The starting design is a 114-residue nanobody modelled against a uracil-DNA glycosylase-like domain-containing protein from Deinococcus. Every structure and binding effect described here is computed, not measured.

Target sequence: METRALKSEAVRQARLGQVSAPHVEPLNRWVEEQSGEGRWLPYFDPADGGLSARVLLLLESPGPAVSRTRFASMDNPDGTAENLRCLLHLSGLRRADVALWNAVPWQMSEGGVVSPRPAQYAEAAPLTRQVLEQMPHLRVVVLVGRHAERAWPLVGSPLPTLACPHPSPQNFVSRREAAVRALGALVEARKMLSGQEKGATPLPEK

Starting nanobody: QVQLVESGGGLVQAGGSLRLSCAASGSISSKPRRGWYRQAPGKQRELVAAIGAGGEKYYADSVKGRFTLSRDNAKNTVYLQMNSLKPEDTAVYYCNVFGRKIYWGQGTQVTVSS

Modelled complex:
Amino acid sequence: METRALKSEAVRQARLGQVSAPHVEPLNRWVEEQSGEGRWLPYFDPADGGLSARVLLLLESPGPAVSRTRFASMDNPDGTAENLRCLLHLSGLRRADVALWNAVPWQMSEGGVVSPRPAQYAEAAPLTRQVLEQMPHLRVVVLVGRHAERAWPLVGSPLPTLACPHPSPQNFVSRREAAVRALGALVEARKMLSGQEKGATPLPEK
Amino acid sequence: QVQLVESGGGLVQAGGSLRLSCAASGSISSKPRRGWYRQAPGKQRELVAAIGAGGEKYYADSVKGRFTLSRDNAKNTVYLQMNSLKPEDTAVYYCNVFGRKIYWGQGTQVTVSS
Repeated sequence: METRALKSEAVRQARLGQVSAPHVEPLNRWVEEQSGEGRWLPYFDPADGGLSARVLLLLESPGPAVSRTRFASMDNPDGTAENLRCLLHLSGLRRADVALWNAVPWQMSEGGVVSPRPAQYAEAAPLTRQVLEQMPHLRVVVLVGRHAERAWPLVGSPLPTLACPHPSPQNFVSRREAAVRALGALVEARKMLSGQEKGATPLPEK
Repeated sequence: QVQLVESGGGLVQAGGSLRLSCAASGSISSKPRRGWYRQAPGKQRELVAAIGAGGEKYYADSVKGRFTLSRDNAKNTVYLQMNSLKPEDTAVYYCNVFGRKIYWGQGTQVTVSS
């Protein structure tokens, strides 16, 4: 399993060619429509499930690598993306089953701003609703980190949710149980996909 | 705001040549990252040639030695000289430019008859 693949310029350029692949094309057309010179959104990663995703992994906002890679991706060259990629593998979820997105989806690292302000969460909530509307197969949203948890009520979606500790290297070092609990959330999401085949009701939010 | 104008596509016999042009206008840097991509029917869009940060050039393996990317900074235009064309090169060719977001052209058809 390769991590940080988008560190390579050749890989970034090849992946950029894939933004129009059928499973991501409507999502990435939407991304282009929402983007302009004042504010832009990263692409959905063609390596993930796109329209077919059954699990949405929702983080807070794009990390600084996104300015170079242009993707919301577990292949970005940062520790959070690497940890999430590894946890997904260990959980048994396939990339084809997931999509990765952000509660405040526009690039924030330009100029040094790290966390979105409350007004930005409110401004971004309609964009998250539009993403959800394009993904009819979603069964569960995994809220990655406390900021994603706090943003979710603004979205107003009935989808079930699971809370997942943020997978930054800092959080995993400072909180012994965080990695185990993050893996547990992803394993629970995987189990909810099996219940769909039996007509099971959505699992309760944690 | 950025606009792209692509030109130079058309029909050509195998072994022939075409030169594609892509002029960019609007609020862009003087030496932006640029690229050419292509999409054949039923296939995904793929990289053909690009200029990355720092001016380095990249070519897909399938076109190395046959295609040459060049840039005229005064005109904000990139060119793709396509020599020794093969039927497999038949596609819609798209240029891009990196502004704040990535801008894509509408494409120009290249058809190589056998």

Numbering runs sequentially along each chain, without an antibody scheme. The nanobody sits on the target mainly through CDR3 and its framework. Binder Y37, R45 and L47 cover a target helix around Q13 and G17, while F98, I102 and W104 gather around target L16. Binder R33 forms a salt bridge with target E9, though it also lies near the positive R12. In CDR3, the backbone of R100 hydrogen-bonds to target loop residues E37, W40 and R70, K101 bonds to the target backbone at E32 and S35, and Y103 bonds to target E37.

Each variant is compared with its parent, the best design up to that point. All mutations are in the binder.

## Variant 1: F98R and I102T

With F98R and I102T in CDR3, predicted affinity decreases. Both original side chains rest against target L16 and R70. The variant docks differently, with R98 reaching target S20 and E32 and T102 only grazing target R29. The new polar contacts apparently do not repay the lost hydrophobic packing.

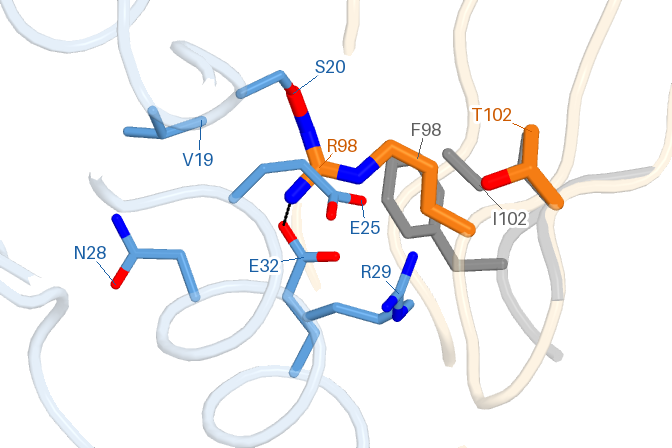
F98R and I102T near target S20, R29 and E32, with the old binder laid onto the new pose; old side chains are gray, new ones orange and target residues blue. Each close-up shows one of several predicted models, with close polar atoms joined by dashes; the text follows the consensus of the predictions, so the two can differ.

## Variant 2: A50V and I102L

Pairing A50V in CDR2 with I102L sends computed binding sharply down. In the parent, A50 just brushes target Q13 and I102 lies against target L16 and R70. The variant cannot be placed reliably, so its contacts cannot tell us whether the added bulk or the shifted branching matters more.

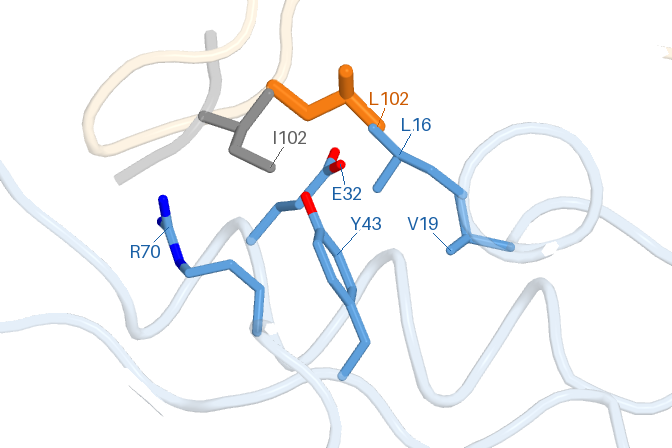
I102L with target L16, V19, E32, Y43 and R70.

## Variant 3: R100K and Y103E

R100K and Y103E together produce a large decrease in predicted affinity. Both parent residues contact target E37, and no dependable binding mode emerges for the variant. Glutamate at 103 would replace a hydrogen-bonding ring with a negative charge beside that acid, a plausible penalty, although the lysine may contribute too.

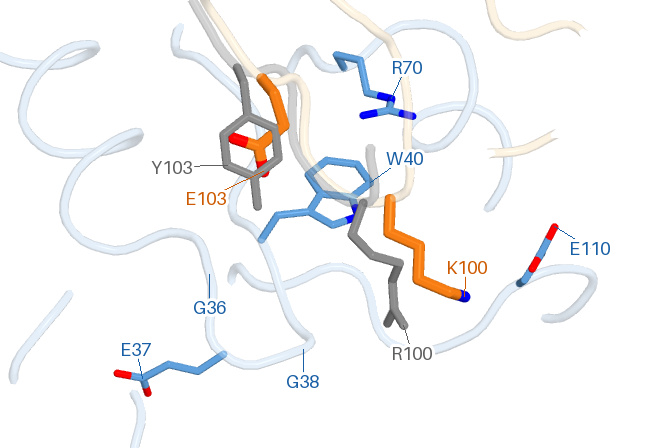
R100K and Y103E with target E37, W40, R70 and E110.

## Variant 4: G99V and I102P

Computed binding goes down steeply with G99V and I102P. The parent's G99 sits at the edge of contact with target E37 and R70, and I102 leans on target L16 and R70. The variant's placement is uncertain. Losing a flexible glycine and adding a rigid proline could each distort CDR3.

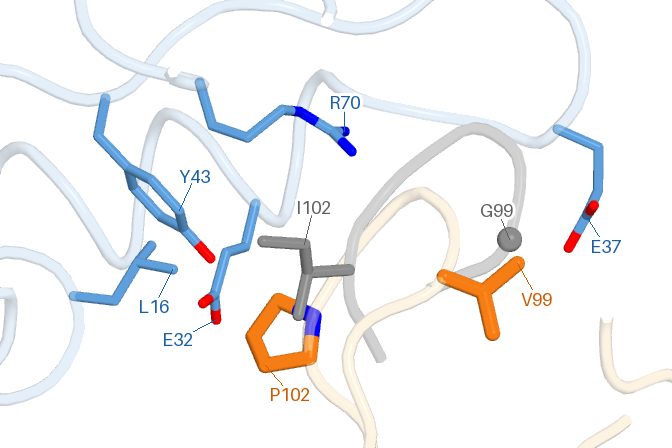
G99V and I102P with target L16, E32, E37, Y43 and R70.

## Variant 5: I102M

I102M alone decreases predicted affinity. Isoleucine fits against target L16 and R70, whereas the methionine variant finds no convincing position on the target. Since both side chains are nonpolar, this suggests that the compact, beta-branched shape of isoleucine matters along with its hydrophobicity.

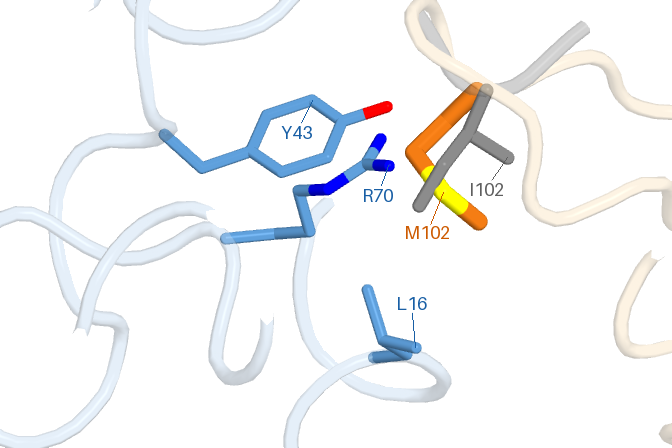
I102M with target L16, Y43 and R70.

## Variant 6: F98L and Y103L

When F98L is combined with Y103L, computed binding falls a long way. The parent's rings meet target L16 and R70 from position 98 and target E37 from 103. Leucine offers neither a flat face nor a hydroxyl, which may explain the loss, but the modelled complex is too uncertain to show new contacts.

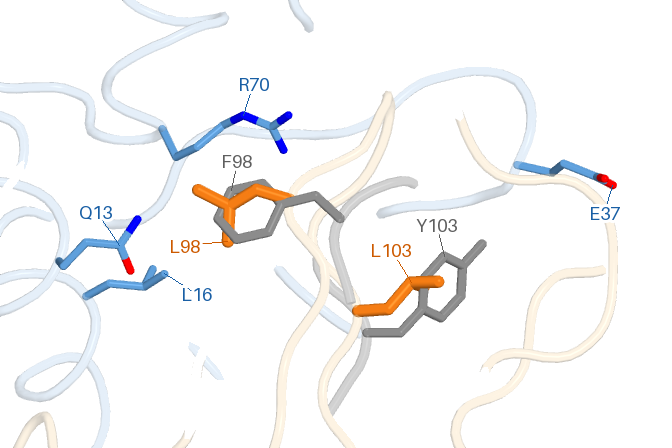
F98L and Y103L with target Q13, L16, E37 and R70.

## Variant 7: F98Y

F98Y alone produces a large increase in predicted affinity. Phenylalanine touches target L16 and R70, while tyrosine keeps only the R70 contact and shows no new hydrogen bond. The contacts therefore do not explain the gain, though the site may prefer a side chain with a polar tip. This variant becomes the parent.

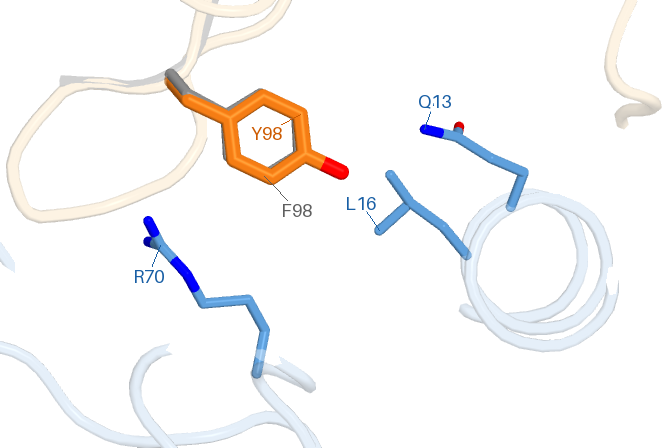
F98Y with target Q13, L16 and R70.

## Variant 8: Y98E and K101R

With Y98E and K101R, computed binding goes up. Position 98 trades its contact with target R70 for a salt bridge to target R12, despite the nearby negative charge of target E9. R101 keeps the backbone hydrogen bond and salt bridge that K101 makes with target E32 in this parent, and now lies against E32 while leaving target W40. Binder I102 also gains contact with target Y43.

The new charge pair is an appealing explanation, but neither mutation is tested alone. Both carry forward.

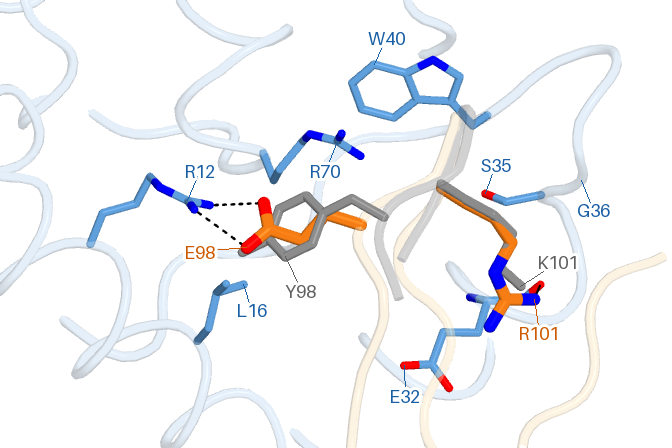
Y98E and K101R with target R12, E32, S35, G36, W40 and R70.

## Variant 9: S27N and R33G

The CDR1 mutations S27N and R33G lower predicted affinity. S27 only skims target E37, whereas R33 has a salt bridge to target E9, and neither replacement holds a lasting contact. Losing that bridge is the likelier cause, although binder R101 also loses its charge pairing with target E32.

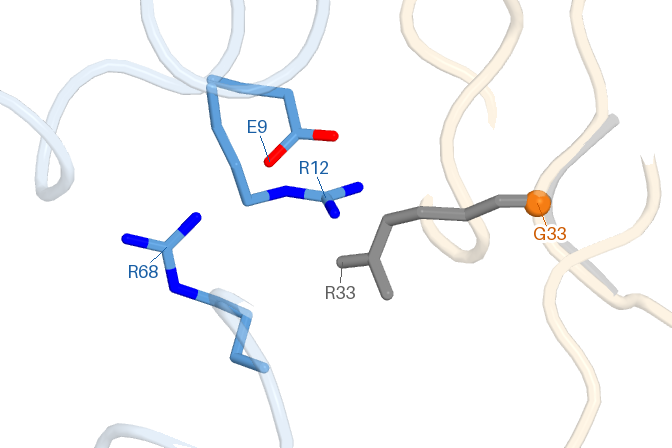
R33G with target E9, R12 and R68.

## Variant 10: N96W and R100Y

N96W with R100Y drives computed binding far down. W96 reaches target Q13, where asparagine has no regular contact. Y100 spreads over the target loop from S35 to W40, but gives up the backbone hydrogen bond to target E37 and the salt bridge to target E110. Next door, binder R101 loses its bond to the backbone of target E32. The contacts gained seem a poor exchange for these polar links.

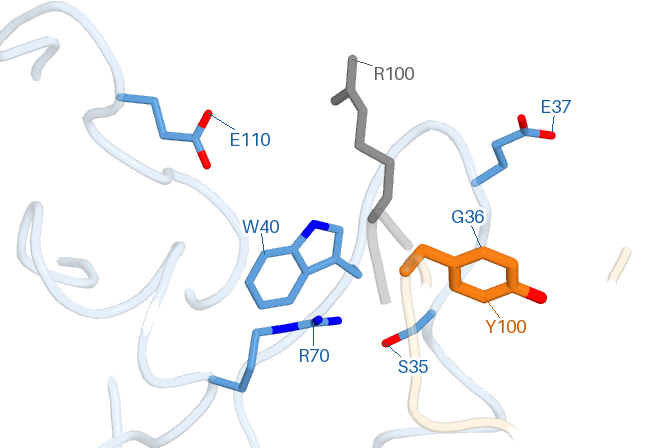
R100Y with target S35, G36, E37, W40, R70 and E110.

## Variant 11: A50S and R100G

Predicted affinity increases with A50S and R100G. The serine hydroxyl turns a marginal contact with target Q13 into a hydrogen bond. G100 loses the salt bridge to target E110, but its backbone keeps the bonds to target E37 and R70 and adds one to W40. Elsewhere, binder R33 settles against target E9 and Q13, and binder R45 bonds to the backbone of target G17.

Position 100 thus appears to work mainly through its backbone, though the gain could come from either mutation. Both join the parent.

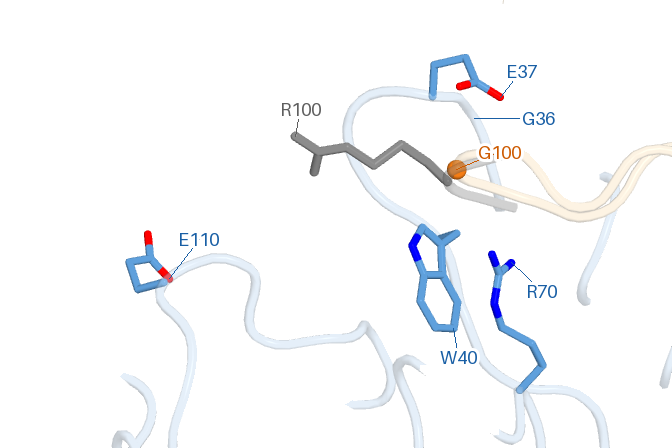
R100G with target G36, E37, W40, R70 and E110.

## Variant 12: S50Y and E98S

S50Y plus E98S brings a steep drop in computed binding. Y50 presses against target E9 and Q13 without serine's hydrogen bond. S98 loses both the salt bridge to target R12 and the contact with target L16 that glutamate has in this parent. Binder E56 also ends up near the like-charged target E9. Crowding at 50 and lost reach at 98 could both contribute.

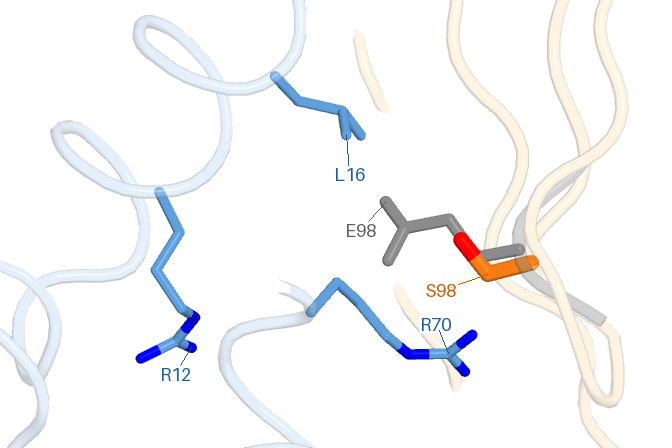
E98S with target R12, L16 and R70.

## Variant 13: Y58L

Y58L in CDR2 leaves predicted affinity essentially unchanged. Y58 touches target E9 in the starting design but has no consistent partner in this parent. Leucine picks up target A10, while binder R33 slips away from target Q13. The position looks peripheral, and the parent keeps its tyrosine.

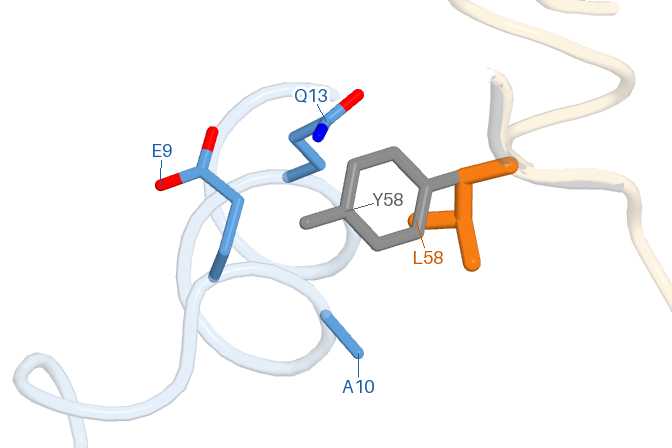
Y58L with target E9, A10 and Q13.

## Variant 14: E98F and Y103N

Combining E98F with Y103N greatly decreases predicted affinity. The nanobody shifts to another pose, where F98 lies among target V19, S20, E25, N28, R29 and E32, and N103 has no stable partner. The salt bridge to target R12 and the hydrogen bond from 103 to target E37 both disappear, suggesting that they help hold the parent's orientation.

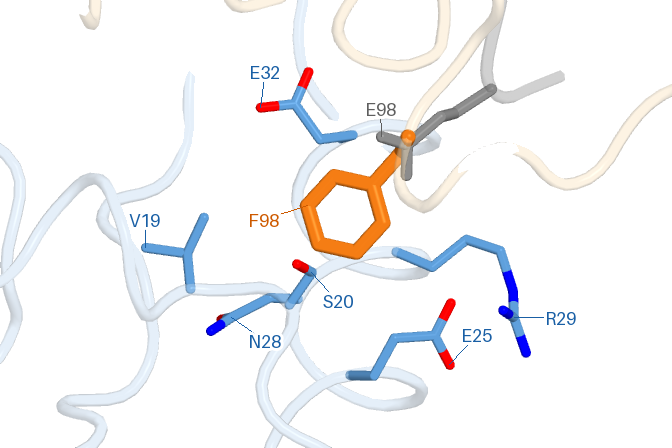
E98F near target V19, S20, E25, N28, R29 and E32, with the old binder laid onto the new pose.

## Variant 15: S50R and Y103K

Computed binding goes down heavily with S50R and Y103K. R50 gains a salt bridge to target E9, but approaches the positive target R12 and lacks serine's hydrogen bond to target Q13. K103 does not engage target E37 as tyrosine does, despite its complementary charge. Opposite charge alone is apparently no substitute for fit.

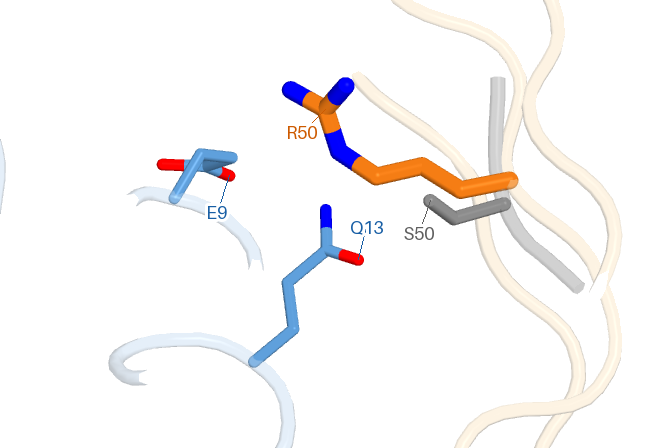
S50R with target E9 and Q13.

## Variant 16: R33W and G99Q

R33W and G99Q cause a large decrease in predicted affinity. Tryptophan still covers target E9 and Q13 but cannot form arginine's salt bridge. Q99 loses glycine's backbone hydrogen bond to target R70, and its neighbours suffer too: E98 leaves target L16, and G100 loses its bond to target W40. A side chain at 99 may reshape the loop, though its effect cannot be separated from that of R33W.

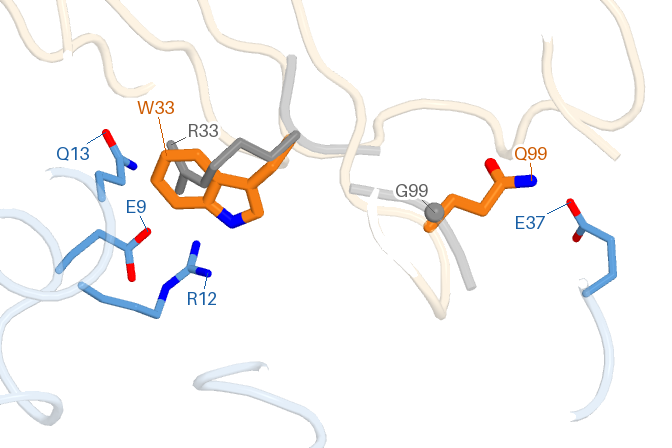
R33W and G99Q with target E9, R12, Q13 and E37.

## The resulting design

The best design overall is variant 11, which carries A50S, F98E, R100G and K101R, with position 98 reaching glutamate by way of tyrosine. Its predicted affinity is far above that of the starting nanobody, and its interface is modelled with confidence.

Final sequence: QVQLVESGGGLVQAGGSLRLSCAASGSISSKPRRGWYRQAPGKQRELVASIGAGGEKYYADSVKGRFTLSRDNAKNTVYLQMNSLKPEDTAVYYCNVEGGRIYWGQGTQVTVSS

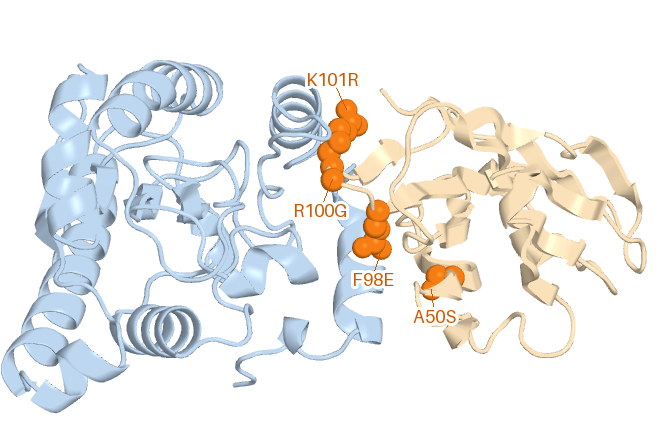
The whole final complex, with the target pale blue, the binder pale orange and the side chains that differ from the start as orange spheres.

Along the target helix, the predictions favor a binder that matches the neighbouring opposite charges, with arginine at 33 for target E9 and glutamate at 98 for target R12. Tyrosine also suits 98, and F98Y is the only gain traced to a single mutation. A small hydrogen-bonding serine at 50 suits target Q13, with binder framework residues Y37, Q44, R45 and L47 alongside. Binder I102 and W104 cover target L16, and every variant that replaces the isoleucine fares worse.

Against the target loops, the predictions favor glycines at binder 99 and 100, whose backbones together bond to target E37, W40 and R70. They also favor a long positive side chain at 101 for target E32 and tyrosine at 103 for target E37. They argue against bulk at 50 or 99, an aromatic ring at 100, and removal of R33 or Y103, although those warnings all come from paired mutations.